Designing a nanobody against SpoVG

The target is septation protein SpoVG from Acetobacteraceae: MKAPLIERVVVKVIDRDLAFVELRLPGVLLKGMRAHRKSDGSVFLQPPTREGSDGRFWPLYTLQPGIAEAAVRAVRAQWSLADQHGLRGYI

The starting nanobody, numbered sequentially along its chain: QVQLQESGGGLVQAGGSLRLSCVASGRTISDDIVVWFRQAPGKERKFVAAIDDEGAYYAESVKGRFTISRDNAKNTVHLQMNSLKPEDTAVYYCHSSRMGDTEGYWGKGTQVTVSS

Computed backbone of the complex, before any changes:
């Protein structure tokens, strides 16, 4: 099995704990993803969700762990750059 | 020339409600990420709520009390603020941009003051 490549990660850092993310994979552009940063600096990704008829929220897509790990690394790098510029580095 | 204008602020007692509007001109914002921020005197600007094509997102401190919505026919985004607390006192700003843009557009702000 061949590990998928991320062609591009686009990150818009909103605040210290929130960013919006798009991922370009071969043949597909994944939109609507959010990234959250906890106080310990760890980052997790949240795809867009929709509420089902039962009131529960379901993700519109799920990333394989290898892609998710690579995306988190890219998002953390962009957040670190934004931090260096303070509020001017955020939206 | 792009302009964002907030309105709907004012003075309200704790527990009350306000509805803010952010009206855009010179640009259609239906495809933008629109974000509400607030800034209290002497404090950093803080995220409040955001909306894009995929949904809405809220700061934990306002979740369940505030609702962001979009009226594309009027090129407007609203922030419905319920169960207001003195801690919500701030100047509220809207910001609009698209994914991939390096810069966006800011409104001038509207004052919200919540008295105890």
């Amino acid at each position: 099995m061949k590990a998928p490549l991320i062609e591009r990660v686009v990150v818009k850092v909103i605040d210290r704990d929130l960013a919006f993310v798009e991922l370009r994979l071969p043949g597909v552009l994944l939109k609507g993803m959010r990234a959250h940063r906890k106080s310990d600096g760890s980052v997790f990704l949240q795809p867009p969700t929709r509420e089902g008829s039962d009131g529960r929220f379901w993700p519109l897509y799920t990333l394989q762990p290898g892609i998710a790990e690579a995306a988190v690394r890219a998002v953390r790098a962009q957040w670190s750059l934004a931090d260096q510029h303070g509020l001017r580095g955020y939206i | 020339q792009v302009q964002l204008q907030e309105s709907g602020g004012g003075l309200v007692q704790a527990g009350g409600s306000l509805r803010l509007s952010c009206v855009a001109s010179g640009r259609t914002i239906s495809d933008d990420i629109v974000v509400w921020f607030r800034q209290a005197p002497g404090k950093e600007r803080k995220f409040v709520a955001a909306i894009d094509d995929e949904g809405a997102y809220y700061a934990e401190s306002v979740k369940g009390r505030f609702t962001i919505s979009r009226d594309n026919a009027k090129n407007t985004v609203h922030l419905q603020m319920n169960s207001l607390k003195p801690e919500d006192t701030a100047v509220y700003y809207c910001h609009s941009s698209r994914m991939g843009d390096t810069e966006g557009y800011w409104g001038k702000g509207t004052q919200v003051t919540v008295s105890s």

Every structure and outcome here is a computed prediction, not an experimental finding.

1. Would you expect I33V/E54G to help the binder engage the target? Binder I33 rests on target F20, while E54 touches target G32 and P48 and forms a salt bridge with R50. No, predicted engagement seems unaffected, and the starting sequence remains the current lead. V33 meets target K12 as well as F20, but G54 only grazes the surface. New polar contacts to target K12 and K31 may offset the lost bridge.

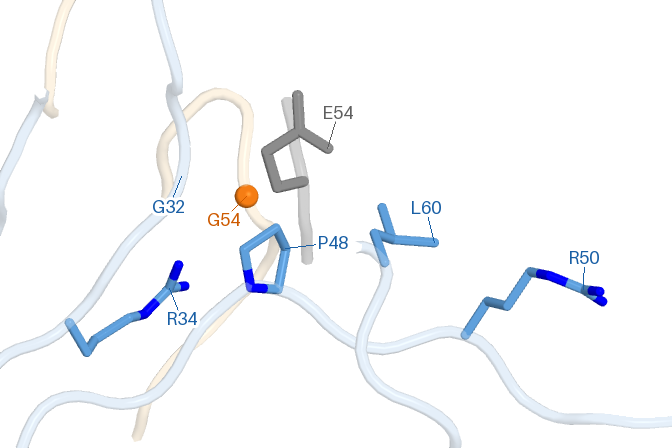
E54G beside target G32, R34, P48 and R50, with the old side chain gray, the new one orange and target residues blue. Here and below, any dashes link polar atoms that lie close in one sampled model; the text counts only contacts that most of the models share.

2. Would D52L/G55S disrupt binding, given that D52 touches target F20 and pairs with R34, which also hydrogen-bonds to the binder's G55 backbone? No, modelled binding looks undisturbed, and the current lead stands. L52 keeps the F20 contact, but both links to R34 vanish. The binder shifts, and new contacts with target F20 and R88 perhaps compensate.

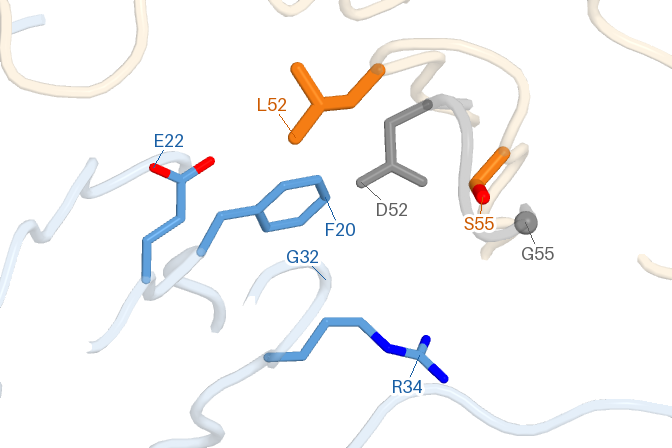
D52L/G55S near target F20, E22, G32 and R34.

3. Does T28S, at a CDR1 position with no lasting target contact, help, hurt or make no difference? It is predicted to be neutral and is not kept. S28 makes no stable contact either, which probably explains why losing a methyl group matters little.

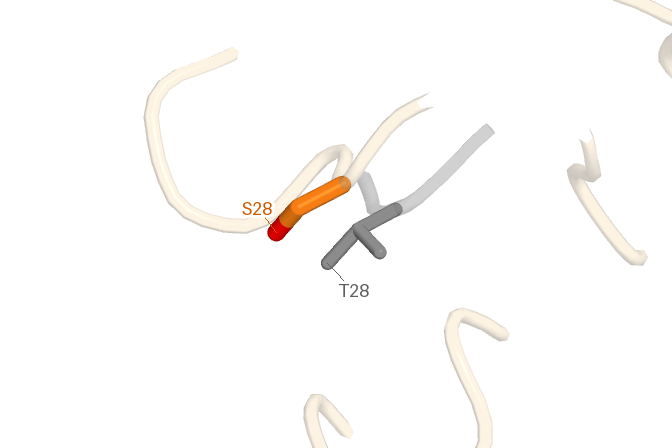
T28S, with no target residue near enough to draw.

4. Should I33F/A50P improve engagement, when both original residues lie against target F20? No, it should hinder engagement severely, and the pair is dropped. The binder can no longer be placed reliably. Phenylalanine may crowd F20, or proline may distort the binder's strand, but the two effects cannot be separated.

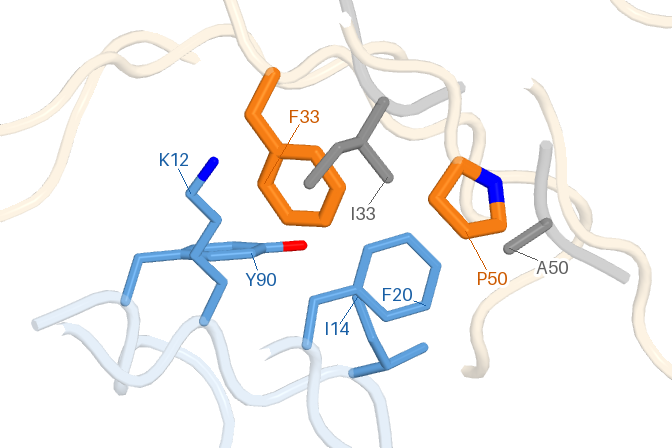
I33F/A50P with target K12, I14, F20 and Y90.

5. Would M99F/G100L in CDR3 disrupt binding? M99 lies across target V10, K12, F20, V21 and E22, and G100 brushes V10. Yes, predicted binding is weaker, so the current lead stays. F99 touches the same residues and L100 settles on V10, while binder A50 loses target F20. The added bulk may seat the binder less well on these strands, though either replacement could be responsible.

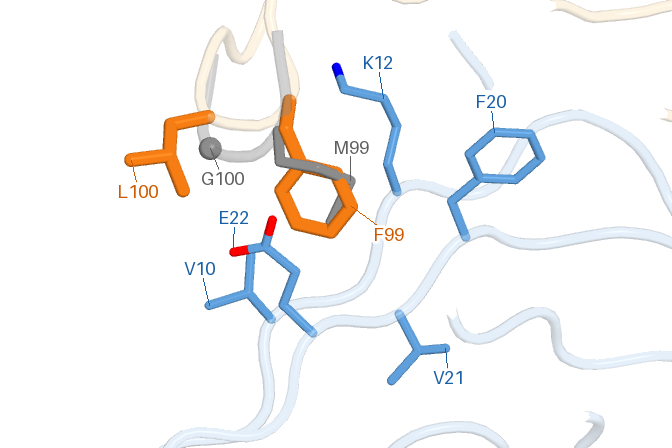
M99F/G100L against target V10, K12, F20, V21 and E22.

6. How would you rate G55E/M99Y, which replaces the glycine bonded to target R34 and the methionine spanning the patch around target F20? It hurts badly in the prediction and is discarded. No dependable binding arrangement emerges, so contacts cannot explain the loss. A ring at binder position 99 is again a suspect, but so is the new glutamate.

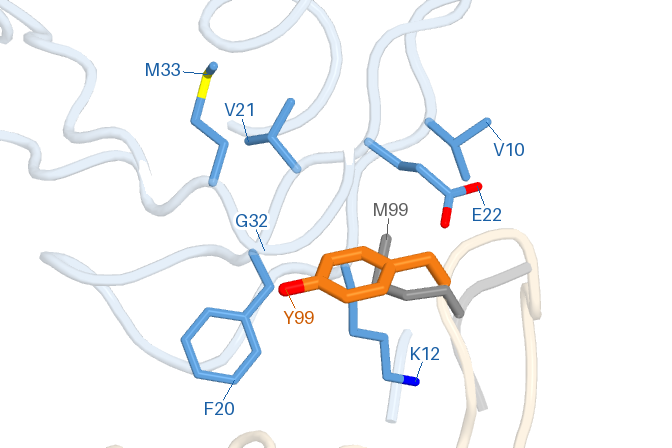
M99Y with target V10, K12, F20, V21 and E22.

7. Would you expect I33V/D101S to help, where I33 touches target F20 and the D101 backbone hydrogen-bonds to target K12? Yes, it is predicted to help, and this design becomes the current lead. S101 keeps the backbone bond, V33 adds contact with K12, and binder S97 gains a hydrogen bond to that lysine. Binder D53 and E54 also reach target K31. Since I33V brought no gain alongside E54G, D101S or the combination may be responsible.

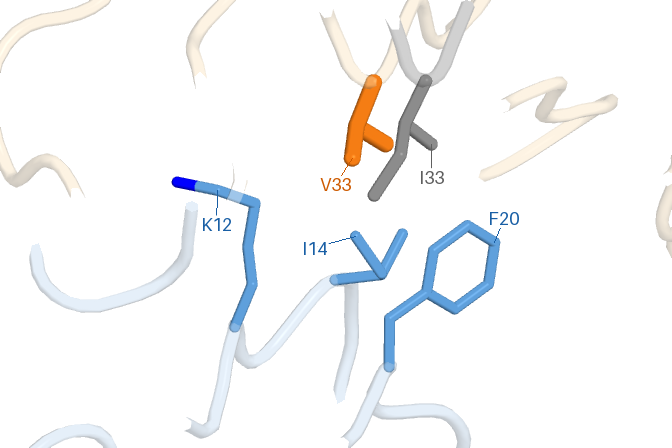
I33V beside target K12, I14 and F20.

8. Would Y57D disrupt binding by removing a CDR2 ring that leans on target L18 and H36 and hydrogen-bonds to the latter? No, it enhances predicted binding and joins the current lead. D57 touches target L18, F20 and R34, forming a salt bridge with the arginine. Binder E54 and G55 regain their links to target R50 and R34, although the K31 contacts and a backbone bond to target D15 disappear. A short polar side chain plausibly suits the space beside R34.

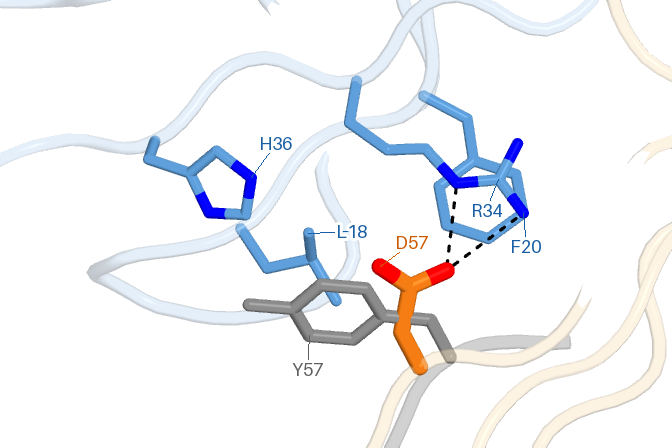
Y57D among target L18, F20, R34 and H36.

9. Is S97F helpful, harmful or neutral, given the serine's hydrogen bond to target K12? It is neutral in the model, so serine stays. F97 lies against target K12, I14 and I91, but binder V33, V35 and D52 lose their respective packing with K12, I91 and F20. The ring seems to trade old contacts for new ones.

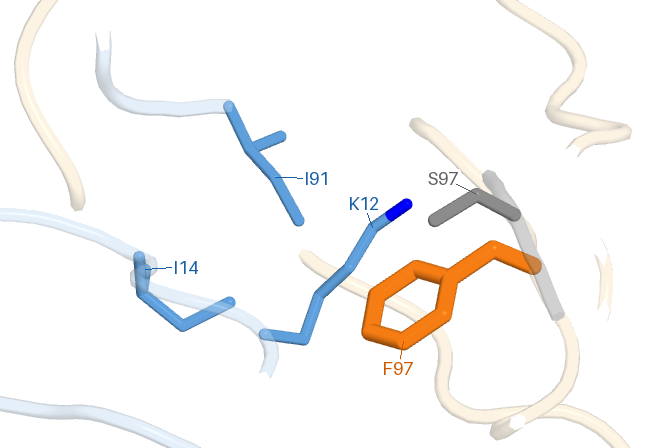
S97F near target K12, I14 and I91.

10. Should M99S aid engagement, when methionine covers target V10, K12, F20, V21 and E22? No, computed engagement is about the same, and M99 is retained. S99 only skims the target, while the binder's G100 backbone gains a hydrogen bond to target E22. That bond may compensate, and methionine's broad contact appears dispensable.

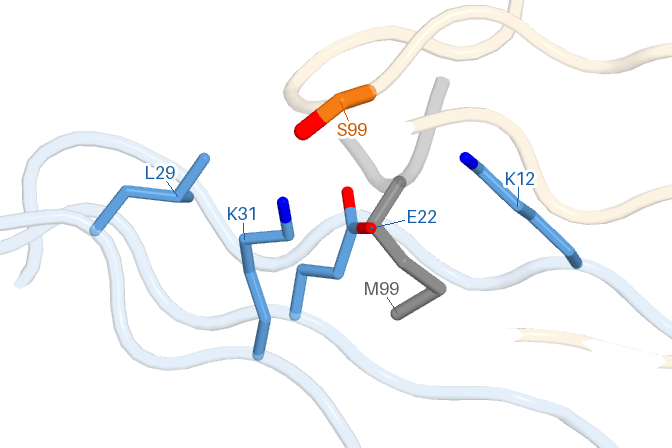
M99S near target K12, E22, L29 and K31, with the old binder laid onto the new pose.

11. Would D53N/S97F weaken binding? D53 has no steady partner on the target, and S97 hydrogen-bonds to target K12. No, predicted binding looks undisturbed, and the current lead is unchanged. F97 again meets target K12, I14 and I91 at the expense of neighbouring contacts. N53 stays free, and the resemblance to design 9 suggests that it contributes little here.

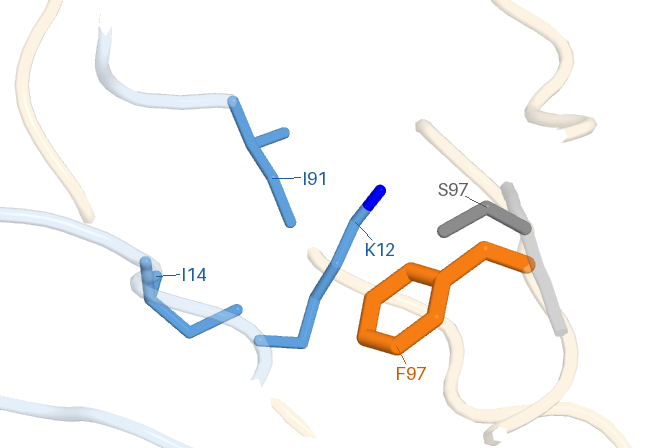
S97F beside target K12, I14 and I91.

12. How does A56G rate, at a CDR2 position that just brushes target R34? It is predicted to be neutral and is not carried forward. G56 has no persistent contact, so the alanine's methyl group probably adds little.

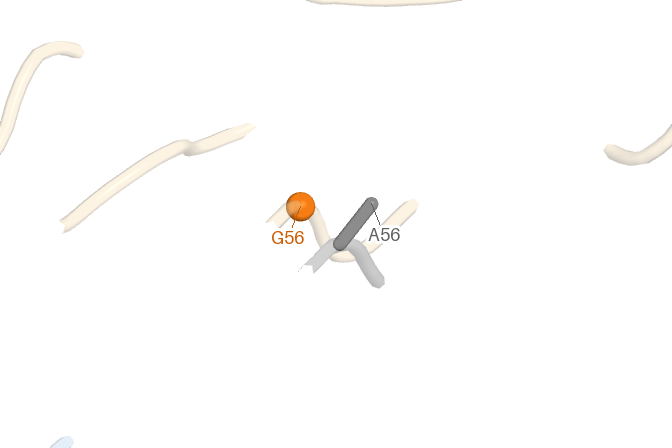
A56G, with no target residue close enough to show.

13. Would you expect D53N/E54A to help, with D53 making no steady contact and E54 touching target G32 and pairing with R50? Yes, modelled binding improves, and both replacements enter the current lead. N53 remains free, and A54 keeps the G32 contact without the salt bridge. No new contact explains the gain. Reducing negative charge in a loop that also carries binder D52 and D57 may help.

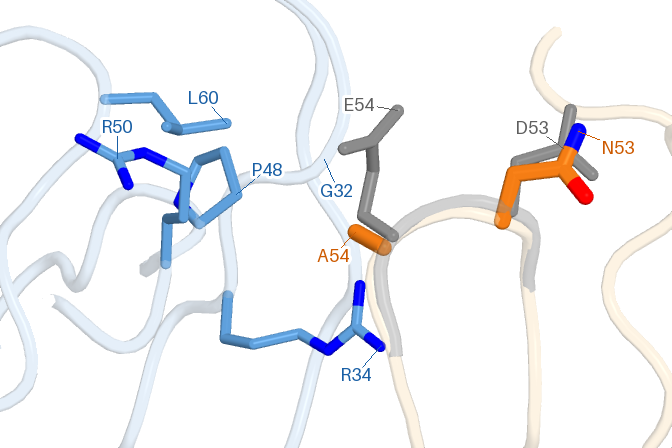
D53N/E54A near target G32, R34, P48 and R50.

14. Would A54G/D57S disrupt binding? A54 sits on target G32, while D57 touches target L18 and F20 and bridges to R34. Yes, predicted binding suffers, and the pair is rejected. G54 hardly reaches the target, and S57 hydrogen-bonds to R34 but loses the packing. Binder R45 also loses its bond to the backbone of target L87. Thinner CDR2 packing is a likely cause, though neither replacement is tested alone.

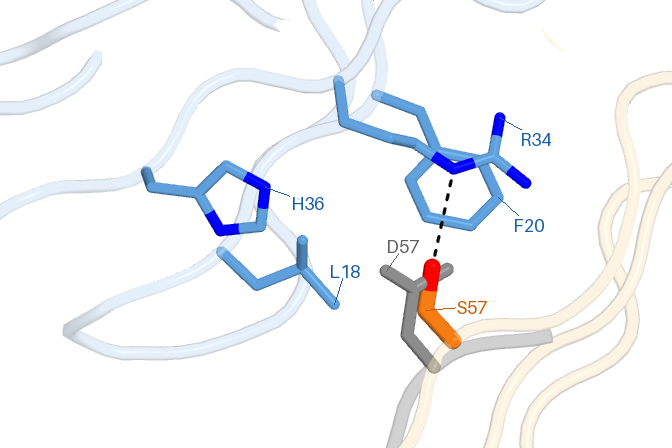
D57S among target L18, F20, R34 and H36.

15. Does V33I/S97A help, hurt or do neither, when V33 touches target K12 and F20 and S97 hydrogen-bonds to K12? It does neither in the prediction, leaving the current lead in place. I33 retains only F20, and A97 rests against K12. Nonpolar contact with the lysine's long chain may substitute for the hydrogen bond.

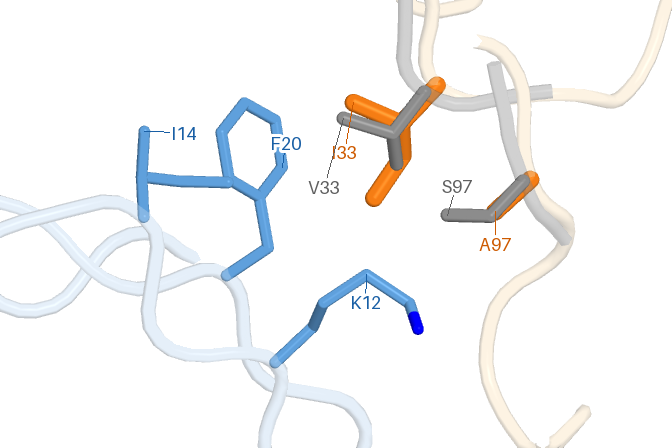
V33I/S97A beside target K12, I14 and F20.

16. Should D52I improve engagement, given that the aspartate lies on target F20 and forms a salt bridge with R34? No, it is predicted to hinder engagement greatly, so D52 stays. I52 still touches F20, but the bridge is gone, along with binder contacts to target G32, L87 and I91. Design 2 loses the same bridge without penalty, so charge alone is an incomplete explanation. Isoleucine's branching near the backbone may fit poorly, or this later CDR2 may depend more on the bridge.

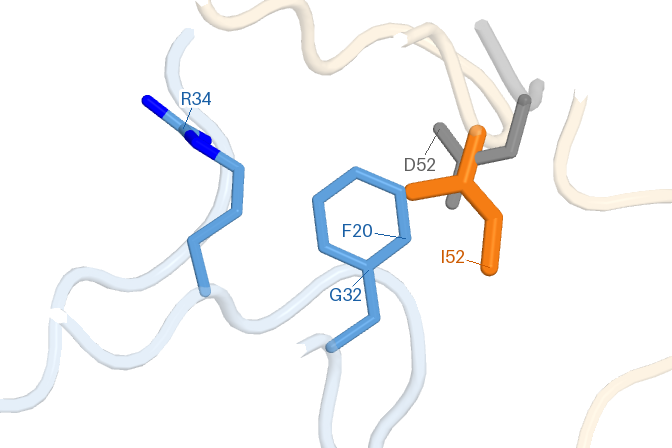
D52I near target F20, G32 and R34.

17. Would D57N disrupt binding by removing the charge from a residue that touches target L18 and F20 and pairs with R34? No, modelled binding looks undisturbed, and the current lead keeps D57. N57 holds on to L18 and F20 and hydrogen-bonds to R34. Shape and a polar link therefore seem to matter more here than a full charge.

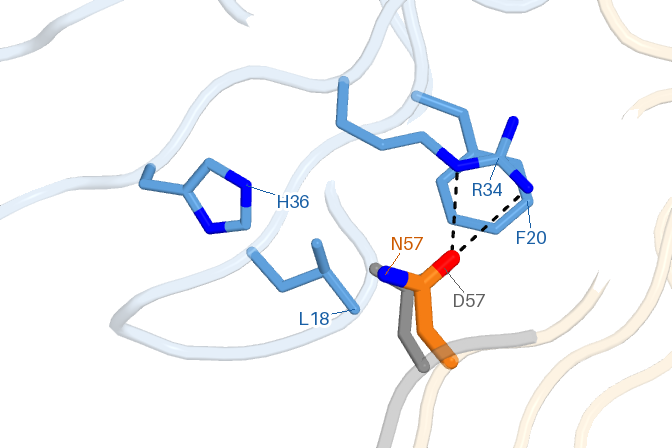
D57N among target L18, F20, R34 and H36.

The best overall is design 13, which carries I33V/D53N/E54A/Y57D/D101S and is predicted to bind far better than the starting nanobody: QVQLQESGGGLVQAGGSLRLSCVASGRTISDDVVVWFRQAPGKERKFVAAIDNAGADYAESVKGRFTISRDNAKNTVHLQMNSLKPEDTAVYYCHSSRMGSTEGYWGKGTQVTVSS

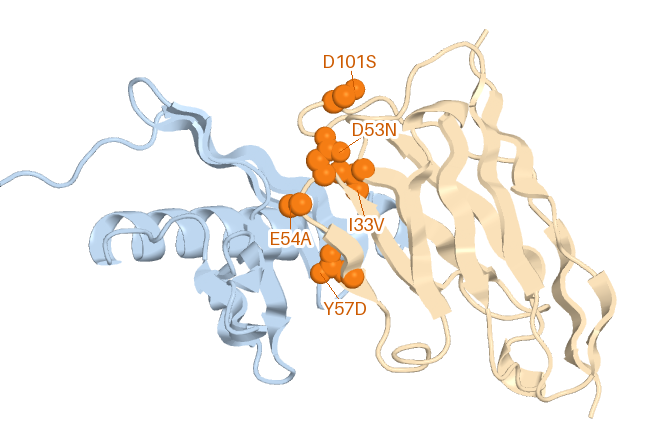
The final complex, with the target pale blue, the binder pale orange and side chains that differ from the start as orange spheres.

The predictions favor a binder that covers the target's strands with nonpolar side chains and offers polar partners to target K12 and R34. Binder V33, A50, D52, D57 and M99 surround target F20, while binder V35 and F47 cover target I14. Binder F37, H95 and W106 meet target I91, and binder E44 and R45 meet target L87, although these positions are never varied.

In the binder's CDR2, the favored pattern is aspartate at 52, neutral N53 and A54, and aspartate or asparagine at 57 facing target R34. In CDR3, S101 reaches target K12 through its backbone, position 97 accepts serine, alanine or phenylalanine, and position 99 accepts methionine or serine. The predictions argue against isoleucine at 52 and against trimming 54 and 57 together. They also disfavor I33F/A50P and both pairs that put a ring at 99, without showing which member of each pair is to blame.